# Shaping a helical minibinder against a TetR-like protein

The starting design is an 80-residue minibinder that lays two helices against a TetR-like C-terminal domain-containing protein from Bacillaceae.

Target sequence: MFEHVFLYAKFYKITIHSNVLPGFQNKICQVLKNLVLQDLTTKSGLLKNINPEIFSSYIAYAIFGLIVEWVNGNYSYTPAYMSEQLIGILSYTTFIT

Starting binder sequence: NKAIRKARKEVDEFARSVDATVAKFEAKIKRLEDELDAEGSEKDKKVLLLLIIVTRLSAAILQLIAQKHLEMVAEAEANQ

Predicted complex (target, then binder):
């Protein structure tokens, strides 16, 4: 993901800038929340003590917000570093293992 | 109109690159789902689920942004 966002940076900058496309970011986050919820429903039981609606919202905003921050920060970190940080953060904070 | 034709060419190339990248992500999701079904460890199942979710959301973000660019260039063409 981050590699493609960097390679085609101008397209992502145009659509991610909040002042140009109000409401589009909200549409993206709603689609993302529904996809996570579908995965949790299909793979039920893996997150037994976590409310699936709250988890779906958390992951959707976290992943999209990370891309928004990186694009608005003019790609200050490498794509590989961003990928490593995302997986590390989610593994550390989400699964307590 | 020359600027609009250039924009159409660039957006079409971007959209094709998104489609190719998404196809790779869909193949990765299938592999991860097969691994999840075969995994006996609860901890490793949770890690595989996380990777599936991240990969699926990555595909969706790219697709939604490509679709938005296709809509924007189509609107520009209609108004020329």
């Amino acid at each position: 993901m981050f590699e493609h966002v960097f390679l085609y940076a101008k397209f992502y900058k145009i659509t991610i800038h909040s002042n140009v496309l109000p409401g589009f970011q909200n549409k993206i986050c709603q689609v993302l929340k529904n996809l996570v919820l579908q995965d949790l429903t299909t793979k039920s039981g893996l997150l037994k003590n976590i409310n699936p609606e709250i988890f779906s919202s958390y992951i959707a905003y976290a992943i999209f917000g990370l891309i928004v921050e990186w694009v608005n920060g003019n790609y200050s970190y490498t794509p590989a570093y961003m990928s490593e940080q995302l997986i590390g953060i989610l593994s550390y904070t989400t699964f307590i293992t | 109109n020359k600027a609009i034709r250039k924009a159409r060419k660039e957006v079409d190339e971007f959209a094709r690159s998104v489609d190719a990248t998404v196809a790779k992500f869909e193949a990765k999701i299938k592999r991860l789902e097969d691994e999840l079904d075969a995994e006996g460890s609860e901890k490793d199942k949770k890690v595989l689920l996380l990777l599936i979710i991240v990969t699926r959301l990555s595909a969706a973000i790219l697709q939604l942004i490509a679709q938005k660019h296709l809509e924007m260039v189509a609107e520009a063409e209609a108004n020329q």

All structures and effects on binding described here are computed, not measured, and reflect how a structure prediction model judges the interface.

Helix 2 supplies most of the contact. Its Ile53, Leu57, Ile61, Leu64 and Ile65 meet a largely hydrophobic target surface that includes Ile28, Leu32, Val36, Ile63 and Phe64, while its Arg56 forms a salt bridge with target Asp39. On helix 1, Phe14 rests among target His4, Tyr8, Phe11 and Tyr12, and the binder's Glu10 and Glu33 pair with target Lys10 and Lys43.

## 1. Ile53 to Tyr and Leu64 to Glu

With Ile53 changed to Tyr and Leu64 to Glu, both on helix 2, the modelled interaction gets weaker. The tyrosine keeps target Val36 but trades Asp39 for Phe55 and Ile59. The glutamate lies against target Phe24 and Ile28, where leucine meets Ile28 and Val31. A charge on this nonpolar surface may be costly, although either substitution could be responsible.

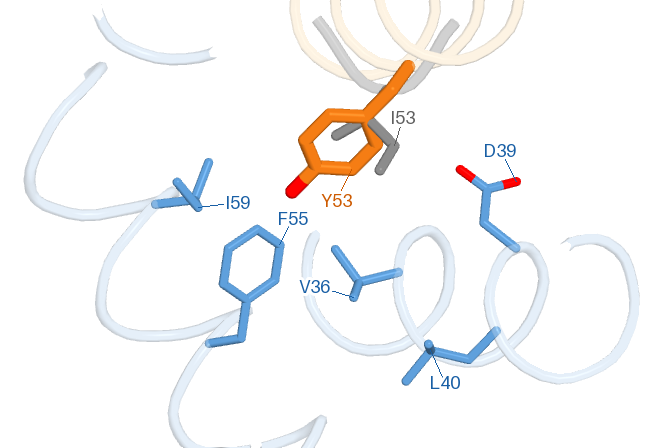
Ile53 to Tyr, with the old side chain gray, the new one orange, and target Val36, Asp39, Phe55 and Ile59 blue. Each close-up shows one of several predicted models, with close polar atoms joined by dashes; the text counts only contacts that most of the models share.

## 2. Leu57 to Lys

Changing Leu57 to Lys on helix 2 is expected to hurt binding. Leucine sits among target Leu32, Leu35, Val36 and Ile63. Lysine loses Leu35, reaches Ala60 and hydrogen bonds to the backbone of Leu32. That bond probably does not repay the cost of taking a charged group out of water.

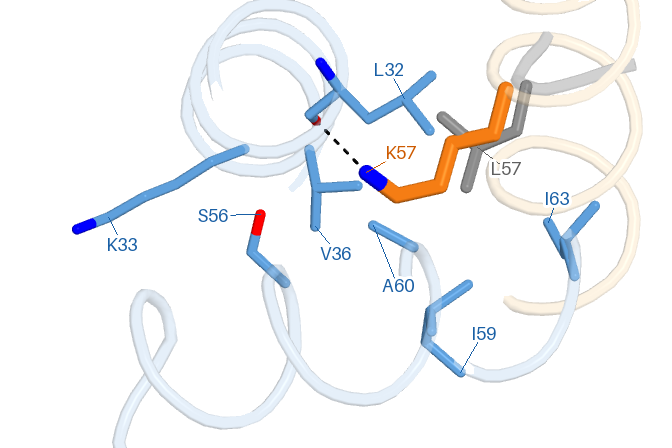
Leu57 to Lys, shown with target Leu32, Val36, Ala60 and Ile63.

## 3. Lys45 to Arg

Switching Lys45 to Arg, early in helix 2, leaves the modelled interaction about the same. Both side chains are long and positive, and both lean on target Leu46. Binder Lys46 loses its contact with target Phe95 at no evident cost.

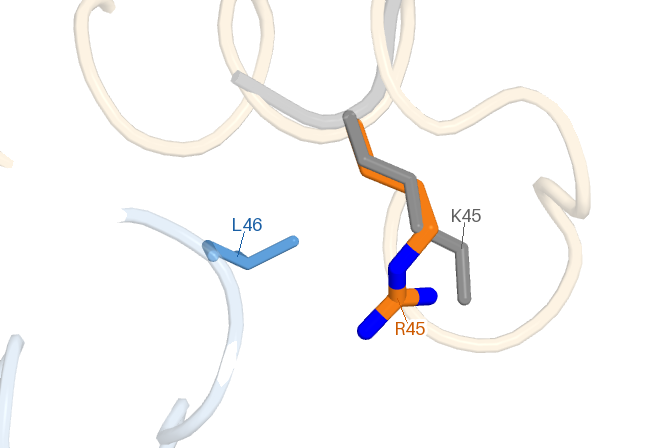
Lys45 to Arg beside target Leu46.

## 4. Ser17 to His and His69 to Thr

Ser17 to His on helix 1, combined with His69 to Thr on helix 2, weakens the modelled interaction. Serine hydrogen bonds to target His4 and Tyr8, whereas the new histidine keeps only the bond to His4. Thr69 bonds to target Thr15 but gives up the bond from His69 to the backbone of target Phe11. The original polar groups may be better placed, but the two effects cannot be separated.

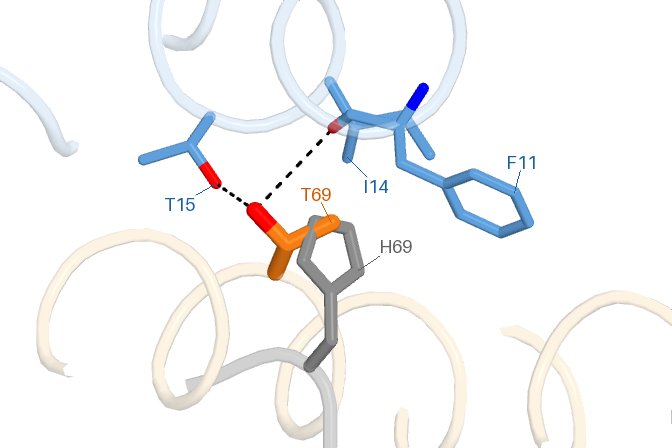
His69 to Thr, shown with target Phe11, Ile14 and Thr15.

## 5. Val47 to Phe

When Val47 on helix 2 changes to Phe, the modelled interaction gets stronger. Valine has no lasting contact with the target, while the phenyl ring reaches Leu90, Ser91 and Thr94 on a target helix. Nearby, binder Leu50 gains target Phe55 and Thr93. The larger side chain likely helps by covering surface that valine cannot reach. This becomes the best design so far, and Phe47 is carried forward.

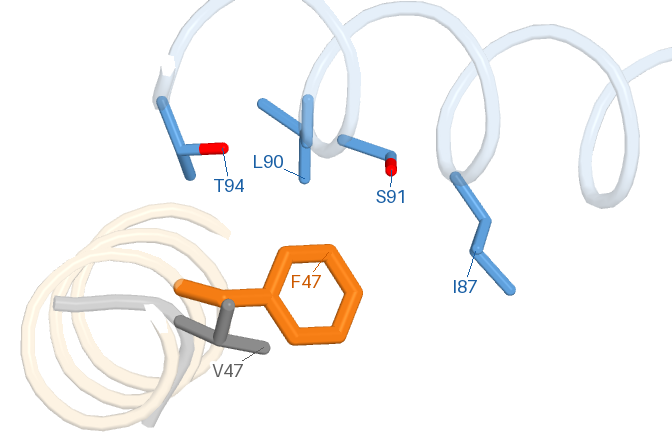
Val47 to Phe, shown with target Ile87, Leu90, Ser91 and Thr94.

## 6. Glu42 to Arg

Glu42 to Arg, near the start of helix 2, makes little difference to predicted binding. Glutamate only grazes target Leu46, and arginine brings a positive charge near target Lys48. Water may screen the repulsion at this edge of the interface. The substitution is not kept.

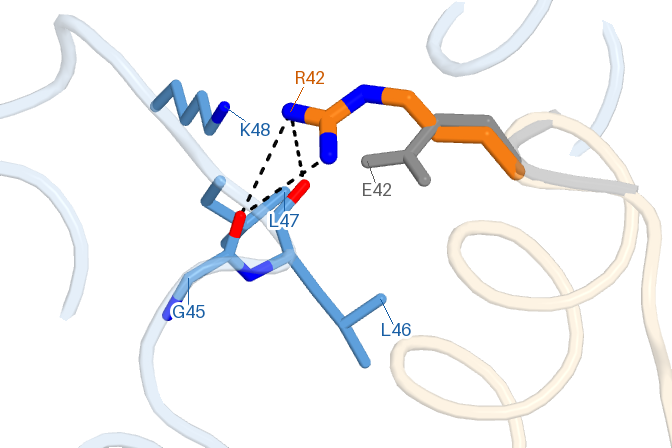
Glu42 to Arg, shown with target Gly45, Leu46, Leu47 and Lys48.

## 7. Lys43 to Arg and Leu50 to Val

Pairing Lys43 to Arg with Leu50 to Val on helix 2 makes the modelled interaction much weaker. Arginine preserves the lysine's contact with target Phe95. Valine keeps target Leu90 and picks up Thr94 but loses Phe55 and Thr93, and binder Phe47 comes away from target Leu90 and Thr94. The shorter side chain at position 50 is the likelier cause, though it is not tested alone.

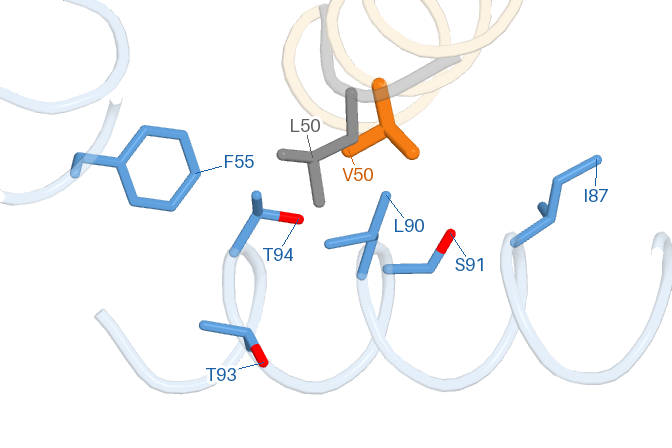
Leu50 to Val, shown with target Phe55, Leu90, Thr93 and Thr94.

## 8. Leu57 to Asn

Changing Leu57 to Asn on helix 2 is expected to help binding. In the best design so far, leucine touches target Leu32, Val36, Ile59 and Ile63, and asparagine retains only Leu32 and Ile63. Binder Phe47 also shifts from target Leu90, Ser91 and Thr94 to Ile87.

The contacts do not explain why a polar residue gains in such nonpolar surroundings. Being small and neutral, asparagine may at least avoid the penalty suspected for lysine. Asn57 joins Phe47 in the best design so far.

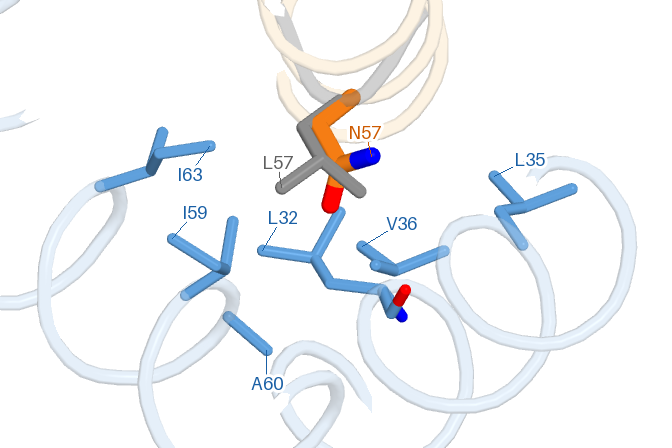
Leu57 to Asn, shown with target Leu32, Val36, Ile59 and Ile63.

## 9. Val73 to Ile

Predicted binding holds steady when Val73, late in helix 2, changes to Ile. Neither residue makes a persistent contact with the target, so the extra carbon apparently has nothing to cover. Valine stays.

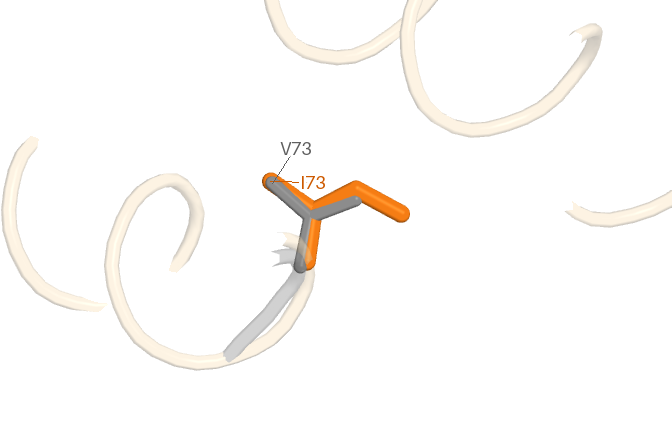
Val73 to Ile, with no target residue near enough to draw.

## 10. Lys45 to Arg

Lys45 to Arg, now made alongside Phe47 and Asn57, again leaves the modelled interaction essentially unchanged. Either side chain rests on target Leu46, which suggests that the hydrocarbon stem they share is sufficient. Lysine stays.

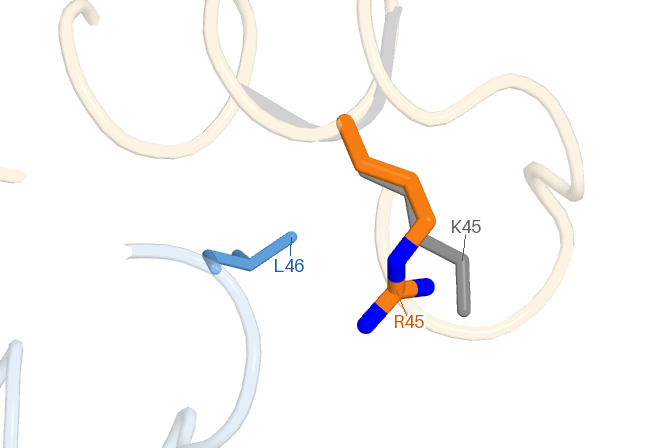
Lys45 to Arg, shown with target Leu46.

## 11. Lys28 to Glu

The charge reversal Lys28 to Glu on helix 1 is expected to be neutral for binding. Neither side chain settles against the target, so the sign of the charge probably matters little here. The substitution is dropped.

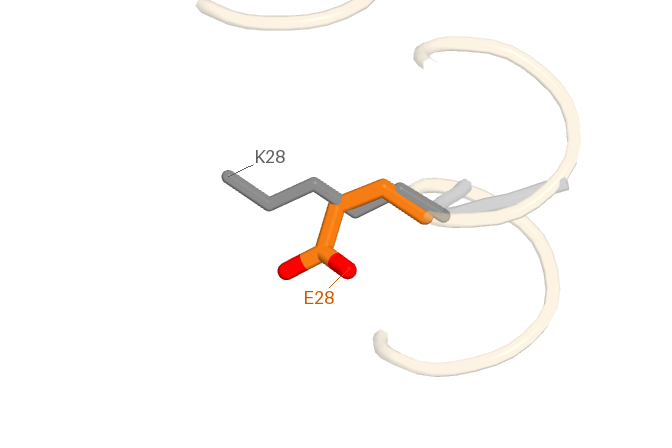
Lys28 to Glu, with no target residue close enough to appear.

## 12. Thr21 to Ser and Lys46 to Leu

Thr21 to Ser on helix 1, combined with Lys46 to Leu on helix 2, strengthens the modelled interaction. Serine only brushes target His4, against which threonine rests. The new leucine meets target Thr94 in place of the lysine's partners, target Leu46 and Phe95. Around it, binder Lys43 gains a hydrogen bond to the backbone of target Phe95, and binder Phe47 returns to target Leu90 and Ser91.

A closer fit at the start of helix 2 is a plausible reason, although neither substitution is isolated. Both are carried into the best design so far.

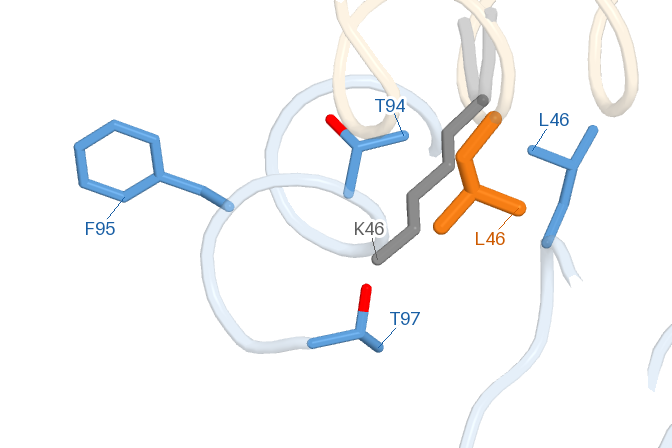
Binder Lys46 to Leu, shown with target Leu46, Thr94, Phe95 and Thr97.

## 13. Phe14 to Leu and Leu50 to Gln

With Phe14 changed to Leu on helix 1 and Leu50 to Gln on helix 2, the modelled interaction stays about level. Leu14 holds target Tyr8 and Phe11 but loses His4 and Tyr12. Gln50 keeps target Phe55 and Leu90, loses Thr93 and hydrogen bonds to Thr94. Unlike valine, glutamine still extends to Phe55, so reach may matter more here than strict hydrophobicity. Neither substitution is kept.

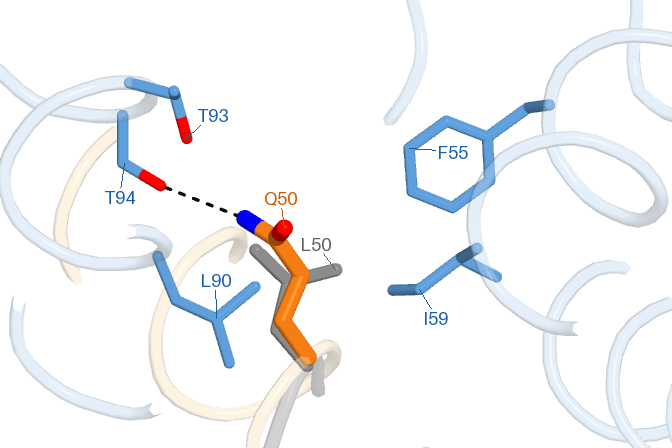
Leu50 to Gln, shown with target Phe55, Leu90, Thr93 and Thr94.

## 14. Phe14 to Leu

On its own, Phe14 to Leu has no clear effect on predicted binding. The contacts with target His4 and Tyr12 again disappear, while those with Tyr8 and Phe11 remain. A smaller hydrophobic residue seems adequate for this aromatic patch, and the result implies that Gln50 is also roughly neutral. Phenylalanine stays.

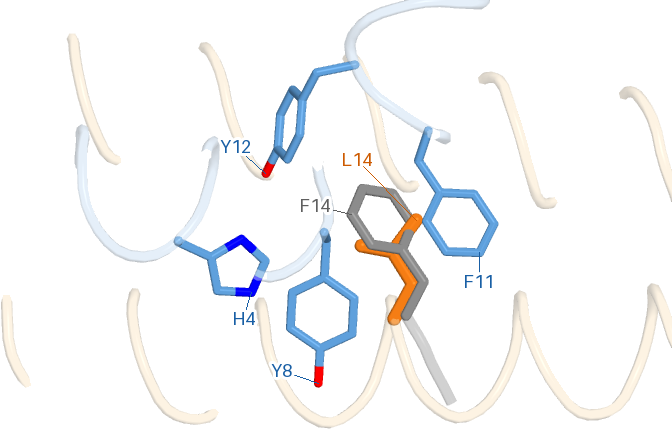
Phe14 to Leu, shown with target His4, Tyr8, Phe11 and Tyr12.

## 15. Lys43 to Met and Arg56 to Asn

Together, Lys43 to Met and Arg56 to Asn on helix 2 are expected to hurt binding badly. The binder can no longer be placed reliably, so its new contacts are unknown. In the best design so far, binder Lys43 touches target Thr94 and bonds to the backbone of Phe95, while Arg56 lies on target Leu35 and pairs with Asp39. Methionine's side chain cannot donate that hydrogen bond, and asparagine cannot form a salt bridge. Either loss could contribute.

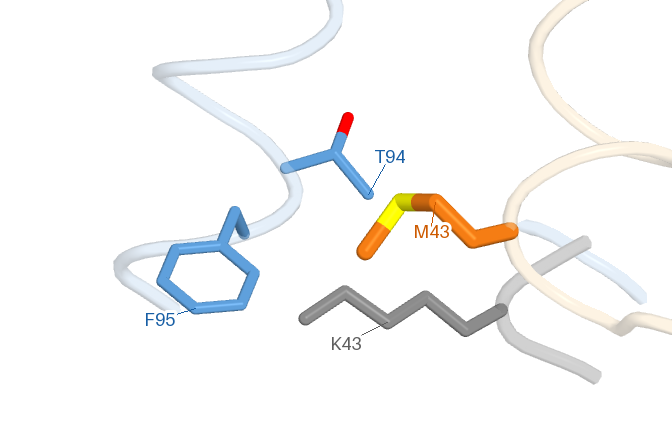
Binder Lys43 to Met, shown with target Thr94 and Phe95.

## 16. Leu36 to Tyr and Phe47 to Trp

Enlarging Leu36 to Tyr on helix 1 and Phe47 to Trp on helix 2 leaves the modelled interaction much as it is. Tyrosine keeps target Lys43 and adds target Leu46. Tryptophan adds target Ile87 to Leu90, Ser91 and Thr94. However, binder Leu50 loses target Leu90 and binder Val54 loses target Ile63, so gains and losses may cancel. The pair is not adopted.

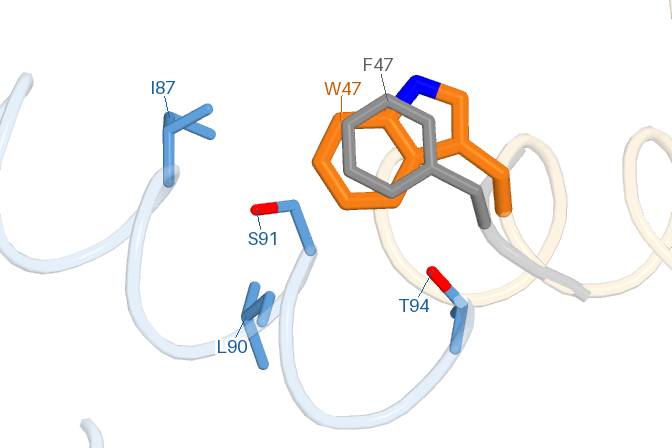
Phe47 to Trp, shown with target Ile87, Leu90, Ser91 and Thr94.

## 17. Arg56 to Leu and His69 to Phe

When Arg56 changes to Leu and His69 to Phe, both on helix 2, the modelled interaction gets far weaker. Leu56 still touches target Leu35, but the salt bridge to Asp39 is gone, and binder Leu49 and Ile53 also lose that aspartate. Phe69 stays against target Phe11 and Ile14 but lacks the backbone hydrogen bond and the contact with Thr15. Designs 4 and 15 also suggest that these polar interactions matter, though neither position is ever changed alone.

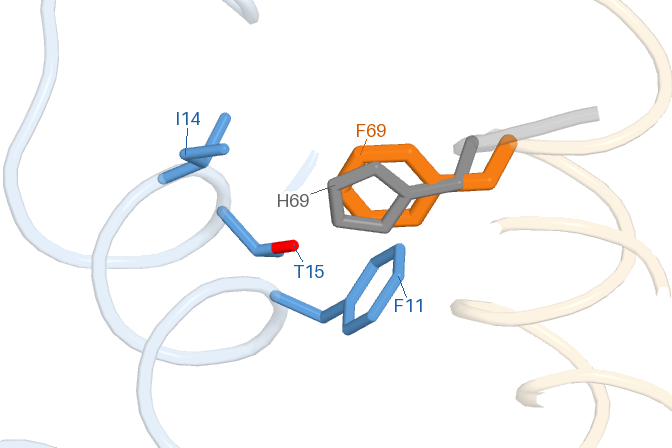
His69 to Phe, shown with target Phe11, Ile14 and Thr15.

## 18. Leu36 to Ile and Ile61 to Arg

Leu36 to Ile on helix 1, combined with Ile61 to Arg on helix 2, greatly weakens the modelled interaction, and no dependable bound arrangement emerges. Beforehand, binder Leu36 rests on target Lys43, and Ile61 nestles among target Leu32, Phe64 and Ile67. The first substitution is conservative, so a long, charged arginine in that hydrophobic patch is the more probable cause, although this remains an inference.

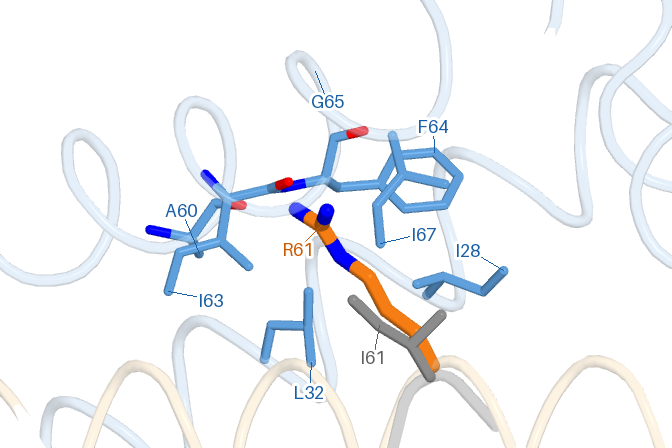
Ile61 to Arg, laid onto the earlier design's pose, with target Leu32, Ile63, Phe64 and Ile67.

## What the target wants from a binder

Design 12 is the best overall. It carries Thr21 to Ser, Lys46 to Leu, Val47 to Phe and Leu57 to Asn. Its interface is confidently predicted, and its modelled interaction is far stronger than that of the starting design.

Final binder sequence: NKAIRKARKEVDEFARSVDASVAKFEAKIKRLEDELDAEGSEKDKLFLLLLIIVTRNSAAILQLIAQKHLEMVAEAEANQ

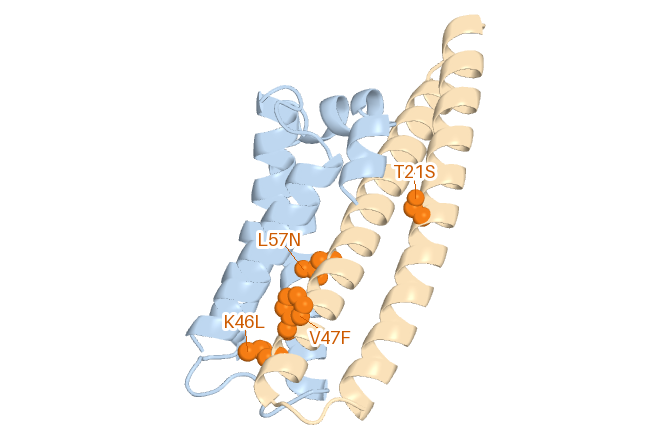
The final complex, with the target pale blue, the binder pale orange and the side chains that differ from the start as orange spheres.

The predictions favor a mostly hydrophobic face on helix 2. A large aromatic residue at binder position 47 covers target Leu90, Ser91 and Thr94, and position 50 appears to need enough length to reach target Phe55. Leucine at 46 is favored, at least together with serine at 21. Further along, binder Ile53, Ile61, Leu64 and Ile65 cover the target's nonpolar surface. Position 57 is the exception, where small, neutral asparagine is preferred to leucine.

The predictions also favor keeping the polar anchors, although the evidence comes from paired substitutions. Binder Arg56 pairs with target Asp39, binder Ser17 bonds to target His4 and Tyr8, and binder Lys43 and His69 bond to the target backbone at Phe95 and Phe11. Binder position 14 accepts Phe or Leu, and the substitutions at 28, 42, 45 and 73 make little difference.

The changes to avoid, on these predictions, are placing a charge at binder position 57 and probably at 61 or 64, shortening Leu50, and removing the salt bridge or hydrogen bonds of the anchors.